# Reading a minibinder interface, substitution by substitution

Our starting design is a helical minibinder of 82 residues that lays its first and third helices against a largely helical face of a radical SAM protein from Bacillaceae. The target sequence may represent just one domain of that protein.

Target: MYKFQYDHRLQITLPMLDDSWENLSIADQEAILLKWEQIKSLIPDRIAELEQMICYKQAKLSDEANFQQSCLLNTEIADLASIINDLWLWYRKEMFISPYKPRRSSSSFI

Starting design: NKEEMIADFERIAEVIFNLAEELLPPEERRELRREFRELLDEAKRNPDQALQILGEAFQVALQYLRKGLREELRRDRERRDR

Folding the sequences together gives this model.
């Protein structure tokens, strides 16, 4: 069984699989692929939006004289960068198709 | 506090370099590491400017990653459209 669940932090809907991909029926695999491709097509725009938010906050940081506000801005930037990293990992995840070796170092650095 | 902020930047640096391994050709990865290391070393030598310098390092890294991300997304789209 599978479902799609909205992730509030990433602001995208993610597949939640009870079983491994190979154990799902062909009908379920086709449904997941169709829906995931639609969601995945939104990830590049979401990442670009987050990059713009980071750039905006960096500009504010360079002009910020208040130490507490500078700490807040840095924390916000760190959180945005972490979201971009997780979105990228989801975007390139090969749970459905593996044209290369499945062992990629970037998928384990978290 | 200032120590927490520096630790957050170091954590972000790990994220950035892991993405760079996936997104950038080797020559660009070396250039990014060199520029980032130089900015980090400058921040350590100039504590009163450290926040601004780390922000600049972050912006440089982000420009590289954004370029690499767009290139990888373009290649992935072409692979699917075949």
């Amino acid at each position: 069984m599978y479902k799609f669940q909205y992730d509030h932090r990433l602001q995208i809907t993610l597949p939640m699989l009870d079983d491994s991909w190979e154990n799902l029926s062909i009908a379920d695999q086709e449904a997941i692929l169709l829906k995931w491709e639609q969601i995945k097509s939104l990830i590049p725009d979401r990442i670009a939006e987050l990059e713009q938010m980071i750039c905006y906050k960096q500009a504010k940081l360079s002009d910020e004289a208040n130490f507490q506000q500078s700490c807040l801005l840095n924390t916000e930037i760190a959180d945005l960068a972490s979201i971009i990293n997780d979105l990228w990992l989801w975007y390139r995840k090969e749970m459905f198709i593996s044209p290369y070796k499945p062992r990629r170092s970037s998928s384990s650095f978290i | 506090n200032k120590e927490e902020m520096i630790a957050d930047f170091e954590r972000i640096a790990e994220v950035i370099f892991n993405l760079a391994e996936e997104l950038l050709p080797p020559e660009e990865r070396r250039e990014l590491r060199r520029e980032f290391r130089e900015l980090l070393d400058e921040a350590k030598r100039n504590p009163d400017q450290a926040l601004q310098i780390l922000g600049e390092a972050f912006q440089v890294a982000l420009q590289y990653l954004r370029k690499g991300l767009r290139e990888e997304l373009r290649r992935d789209r072409e692979r699917r459209d075949r």

Every structure and every change in binding described here comes from computation, with nothing measured at the bench.

Along the binder's first helix, M5 rests on the target's F67, C71 and N74, while I12, V15, L19 and L23 follow the target from A78 to W88. On the third helix, F58, Q59 and L62 meet the target's I77, Q58 and I54, and R66 pairs with the target's E51.

Each round makes two substitutions in the best binder so far, which we call the parent, and is judged against it.

## K to W at position 2, L to I at position 73

The binder's K2, on the first helix, has no lasting contact with the target, while L73, on the third, rests on target P44. What do an aromatic ring and a differently branched side chain bring?

The prediction is about level, so the parent stays. In a shifted pose, W2 reaches target F67 and I73 touches target P44 and Y91, but binder L69 leaves target I47. The gains and losses may cancel.

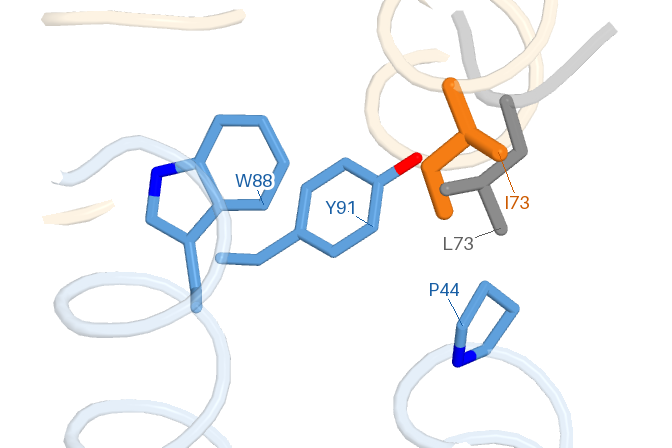
L to I at position 73 near target P44, W88 and Y91, with the old side chain gray, the new one orange and target residues blue. Throughout, dashed lines are the polar contacts of just the one model drawn; some don't hold up in repeat predictions, and the text doesn't count them.

## D to I at position 8, R to K at position 66

On the first helix, D8 grazes target T75 and A78; on the third, R66 forms a salt bridge with target E51. What follows from removing the acid and shortening the base?

The variant is predicted to bind worse. It has no reliable placement on the target, so its contacts cannot tell us why.

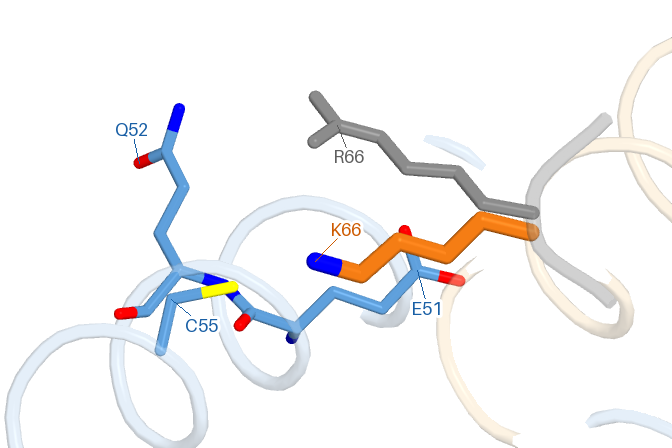
R to K at position 66, with target E51, Q52 and C55.

## D to S at position 8, L to M at position 73

Suppose D8, at the edge of target T75 and A78, becomes a small polar serine, and L73, on target P44, becomes a flexible methionine. How does that compare?

It comes out behind in the prediction, without a dependable pose. Both variants lacking D8 have lost ground, which hints that the aspartate is useful, though neither changes it alone.

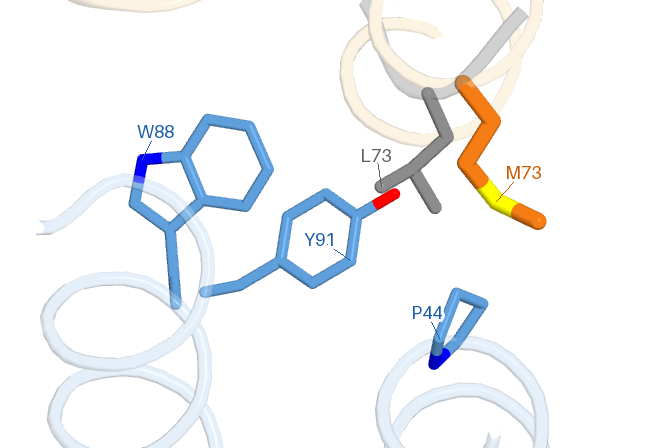
L to M at position 73, with target P44, W88 and Y91.

## I to V at position 12, V to S at position 15

Midway along the first helix, I12 touches target A78, and V15 touches target N85 and F109. Does trimming both matter?

The pair is predicted to be harmless but offers no gain, and we keep the parent. V12 still reaches target A78, whereas S15 only brushes target N85. The hydrophobic bulk removed here apparently contributes little in this pose.

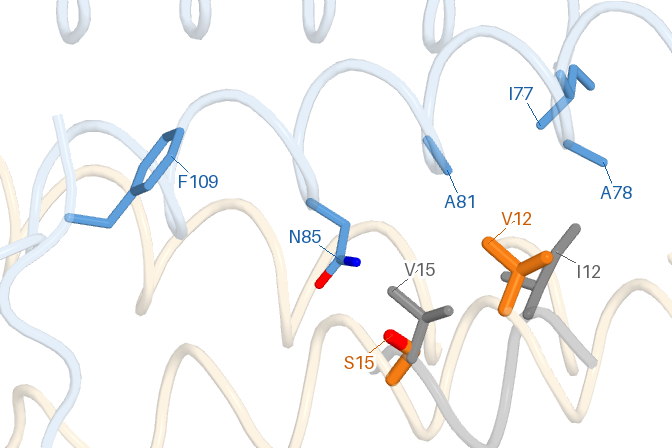
I to V at position 12 and V to S at position 15, with target I77, A78, A81, N85 and F109.

## I to F at position 16, L to Q at position 19

On the same helix, I16 has no consistent partner, and L19 lies against target N85 and W88. What happens when the former turns aromatic and the latter polar?

This design is predicted to bind far better and becomes the parent. It adopts a different pose, with F16 lying across target A81, S82 and N85 and Q19 just skimming N85. The small alanine and serine plausibly leave room for a ring against the target helix. Losing the leucine may also help the binder reposition, so the credit belongs to the pair.

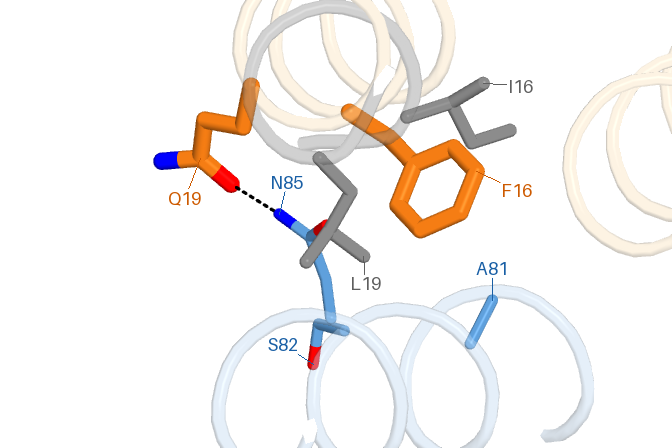
I to F at position 16 and L to Q at position 19, with target A81, S82 and N85.

## K to Y at position 2, F to W at position 9

In the new parent's first helix, K2 leans on target F67, and F9 covers target C71, N74 and T75. How do larger aromatic side chains fare here?

The calculation strongly disfavors them. Y2 stays on target F67, and W9 hydrogen-bonds to target N74 and touches I77. But the pose shifts, taking binder I6 off target F67 and binder L23 off target L89 and R92. The added bulk may displace the whole helix, a cost that a new hydrogen bond need not repay.

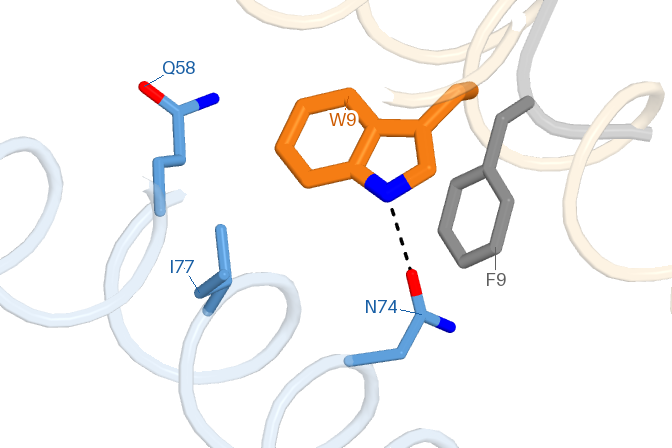
F to W at position 9, with target Q58, N74 and I77.

## L to I at position 69, E to I at position 72

On the third helix, L69 sits among target I47, W88 and Y91, and E72 forms a salt bridge with target R92. What does isoleucine do at both sites?

The variant falls far behind in the prediction. I69 now meets target I47, E51 and I84, and I72 meets target W88. The salt bridge is gone, and the shifted binder sheds contacts at I6, F16 and L23. That charge pair may help keep both helices aligned.

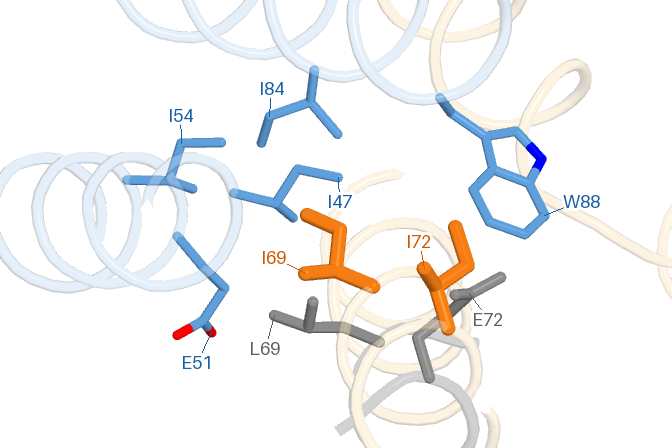
L to I at position 69 and E to I at position 72, with target I47, E51, I54, I84 and W88.

## K to W at position 2, G to A at position 68

K2 contacts target F67, and G68, on the third helix, scarcely reaches target W88. What should we expect from adding a large ring and a methyl group?

Predicted binding is much worse, and no trustworthy pose emerges. W2 was tolerated earlier, so either the parent's different pose suits it less or the alanine crowds the interface; we cannot separate these possibilities.

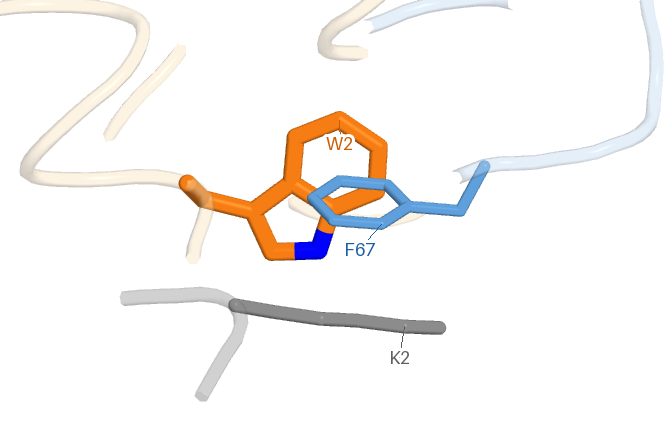
K to W at position 2, with target F67.

## L to D at position 51, L to I at position 54

L51, on the third helix, nestles against target F67, S70, C71 and N74, with a backbone hydrogen bond to N74. Nearby L54 only grazes that asparagine. How do aspartate and isoleucine compare?

Together they are predicted to be very harmful, leaving the binder's placement uncertain. A likely cost is burying a charge against a partly hydrophobic patch.

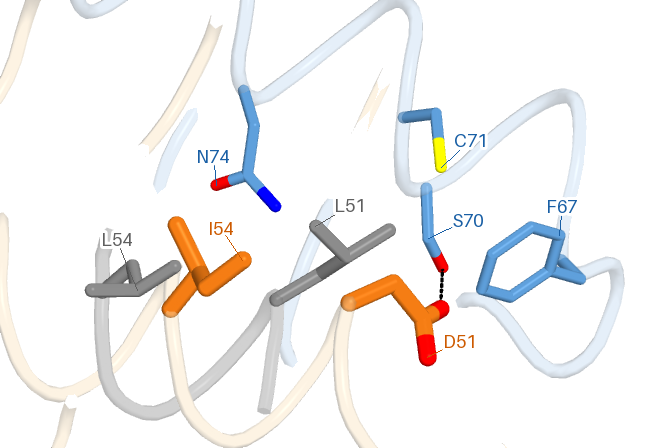
L to D at position 51 and L to I at position 54, with target F67, S70, C71 and N74.

## F to L at position 16, L to F at position 23

F16 covers target A81, S82 and N85. Two turns along, L23 touches target W88 and L89 and makes a backbone hydrogen bond to R92. What if the two binder residues trade places?

The swap is heavily disfavored by the calculation, which finds no convincing pose. Leucine may fail to replace the flat ring, or phenylalanine may be too large at position 23.

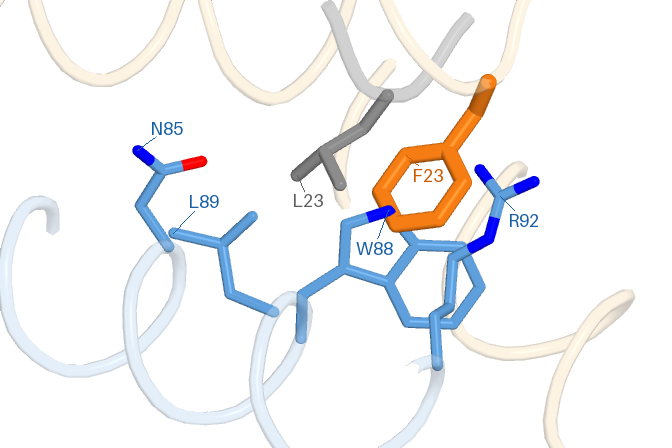
L to F at position 23, with target N85, W88, L89 and R92.

## K to R at position 2, M to I at position 5

Early in the first helix, K2 touches target F67, and M5 touches both F67 and C71. Does it matter which basic and which hydrophobic residue we use?

It does: this design comes out ahead in the prediction and is our new parent. R2 and I5 both rest on target F67, and position 5 gives up target C71. The contacts alone do not explain the gain, although the less flexible isoleucine may lose less freedom on binding.

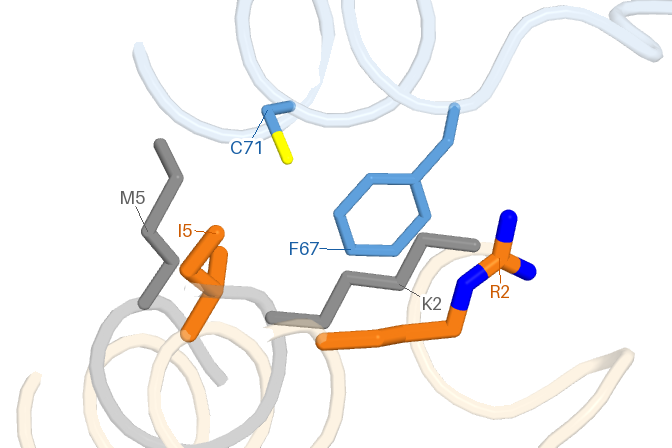
K to R at position 2 and M to I at position 5, with target F67 and C71.

## Q to M at position 19, L to I at position 23

Q19 lightly brushes target N85, while L23 contacts target L89 and has its backbone hydrogen bond to R92. What comes of a hydrophobic residue at 19 alongside isoleucine at 23?

The variant is predicted to bind far worse. M19 meets target N85 and W88, and I23 moves onto W88. The shifted pose gains some contacts, but binder I6 loses target F67, and binder F9 loses target C71 and T75. Since L19 also touched target W88, a hydrophobic residue here may draw the binder toward a less favorable arrangement.

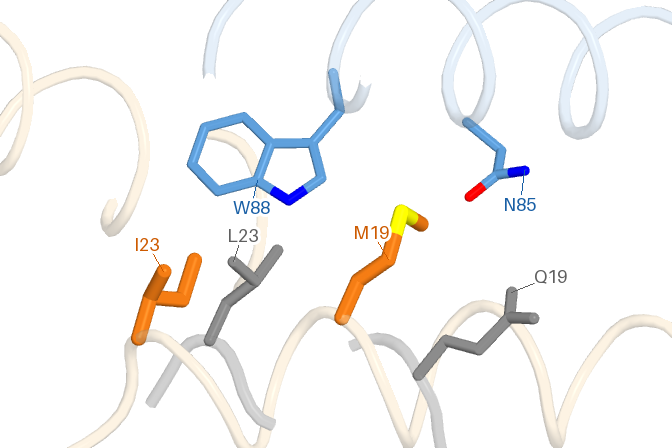
Q to M at position 19 and L to I at position 23, with target N85 and W88.

## A to R at position 20, E to A at position 72

A20, on the first helix, only just reaches target N85, and E72 lies against target R92 in a salt bridge. What is the effect of adding a positive charge and removing a negative one?

The predicted loss is large, with no well-defined pose. Both variants that remove E72 fare badly, consistent with a useful salt bridge, though arginine may also be hard to accommodate at position 20.

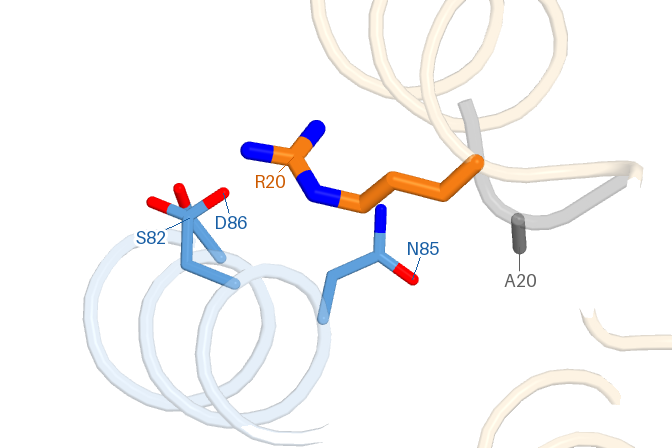
A to R at position 20, with target S82, N85 and D86.

## L to V at position 51, G to Y at position 55

L51 sits on target F67, S70 and C71, and a turn later G55 makes a backbone hydrogen bond to target Q58. What if one shrinks while the other grows?

This pair trails far behind in the prediction and cannot be placed reliably. Valine may fall short of the patch, while tyrosine may block the close approach that glycine allows.

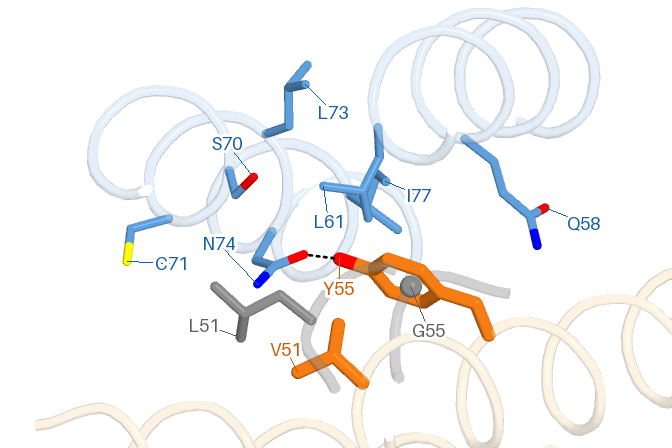
L to V at position 51 and G to Y at position 55, with target Q58, L61, S70, C71 and N74.

## L to T at position 23, G to S at position 55

Now consider small hydroxyl-bearing residues in place of L23, beside target L89 and R92, and G55, beside target Q58. Which way does the prediction move?

It moves sharply against the variant, and the pose is unresolved. Threonine offers less hydrophobic surface, and even serine could be too large at position 55, but neither effect is isolated.

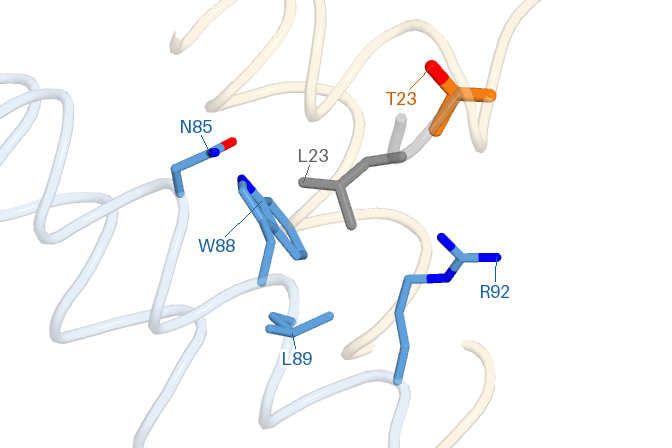
L to T at position 23, with target N85, W88, L89 and R92.

## L to I at position 23, R to K at position 66

L23 engages target L89 and R92, and R66 pairs with target E51. We have met each substitution in other company, so what do they do together?

Predicted binding is essentially unchanged, and the parent stays. I23 keeps both partners and adds target N85, while K66 preserves the salt bridge, with some packing lost at binder F16 and E72. The chemistry seems sufficiently conserved. This points toward M19 as the trouble in the earlier I23 round.

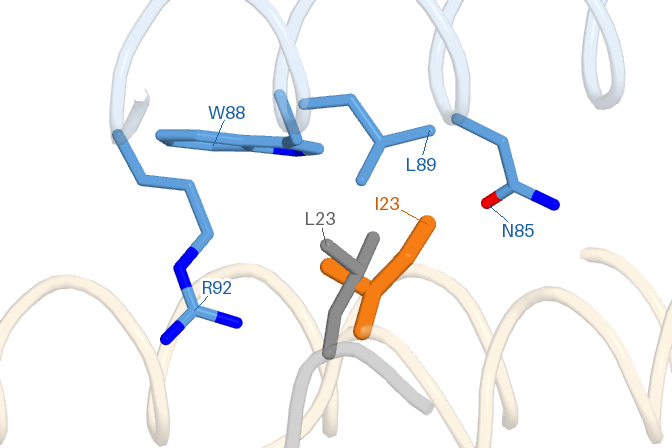
L to I at position 23, with target N85, W88, L89 and R92.

## R to K at position 2, L to Q at position 51

R2 and L51 share target F67, and the leucine also covers target S70 and C71. How does a return to lysine, paired with a neutral polar glutamine, turn out?

It is predicted to be very harmful, and no pose is convincing. Lysine served in an earlier parent, so suspicion falls on Q51. Variants with aspartate, valine and glutamine here all do poorly, suggesting that both leucine's reach and its hydrophobicity matter.

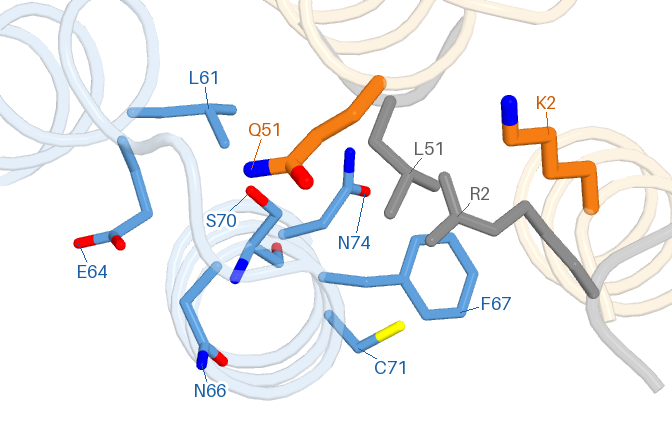
R to K at position 2 and L to Q at position 51, with target L61, F67, S70, C71 and N74.

## A to Y at position 20, L to W at position 69

A20 makes glancing contact with target N85, and L69 now lies on target W88 and R92. What happens with a large aromatic residue on each helix?

The calculation disfavors this by a wide margin and gives no secure placement. Crowding at either site is a reasonable guess.

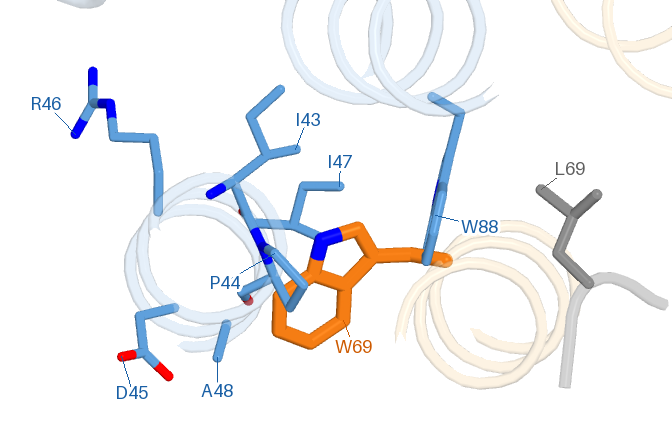
L to W at position 69, with target I43, P44, I47, A48 and W88.

## A to I at position 20, L to K at position 62

Again we change A20, at the fringe of target N85, this time with third-helix L62, which rests on target I84. How do a branched side chain and a charged one fare?

They are predicted to bind much worse, with the pose left uncertain. Lysine probably suits the target's isoleucine poorly. Every enlargement of A20 has also accompanied a large loss, so space there may be tight.

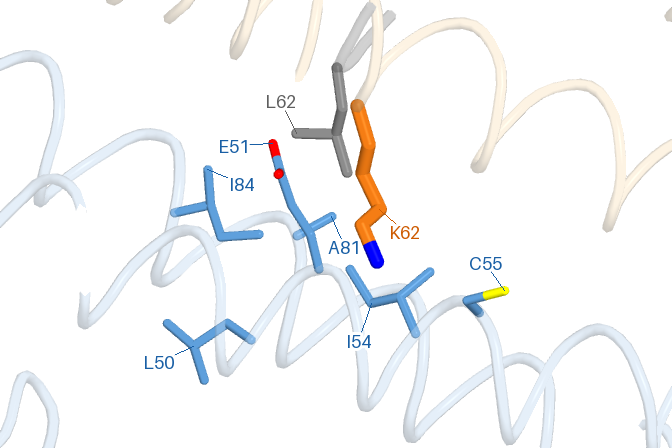
L to K at position 62, with target L50, E51, I54, A81 and I84.

## The resulting design and what this target wants

The best design carries I to F at position 16 and L to Q at position 19, followed by K to R at position 2 and M to I at position 5. It is predicted to bind far better than the start, with a confidently modelled interface.

Final design: NREEIIADFERIAEVFFNQAEELLPPEERRELRREFRELLDEAKRNPDQALQILGEAFQVALQYLRKGLREELRRDRERRDR

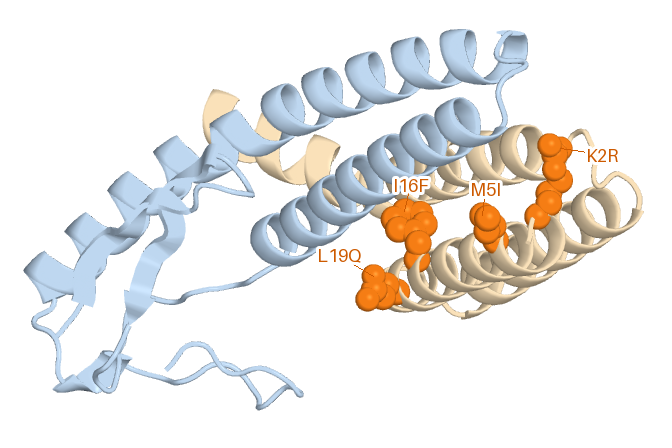
The final complex, with the target pale blue, the binder pale orange and side chains that differ from the start as orange spheres.

The predictions favor a binder that surrounds target F67 with R2, I5, I6 and L51, and lays phenylalanines along the target helix: F9 on C71, N74 and T75, F58 on I77, A78 and A81, and F16 on A81, S82 and N85. Farther along, they favor medium-sized hydrophobic side chains, with leucine or isoleucine at position 23 against target L89, L62 against target I84, and L65, L69 and L73 around target W88.

Polar contacts complete the modelled interface. Arginine or lysine at position 66 pairs with target E51, and E72 pairs with target R92. Hydrogen bonds link binder Q52 to the backbone of target L61 and E64, the G55 backbone to target Q58, and D76 to target Y91.

Because substitutions came in pairs, the cautions about single positions are inferences. The predictions favor keeping positions 20 and 55 small and position 19 polar. They argue against tryptophan at 9 or 69, a polar or shorter residue at 51, a positive charge at 62, and losing the acid at 72.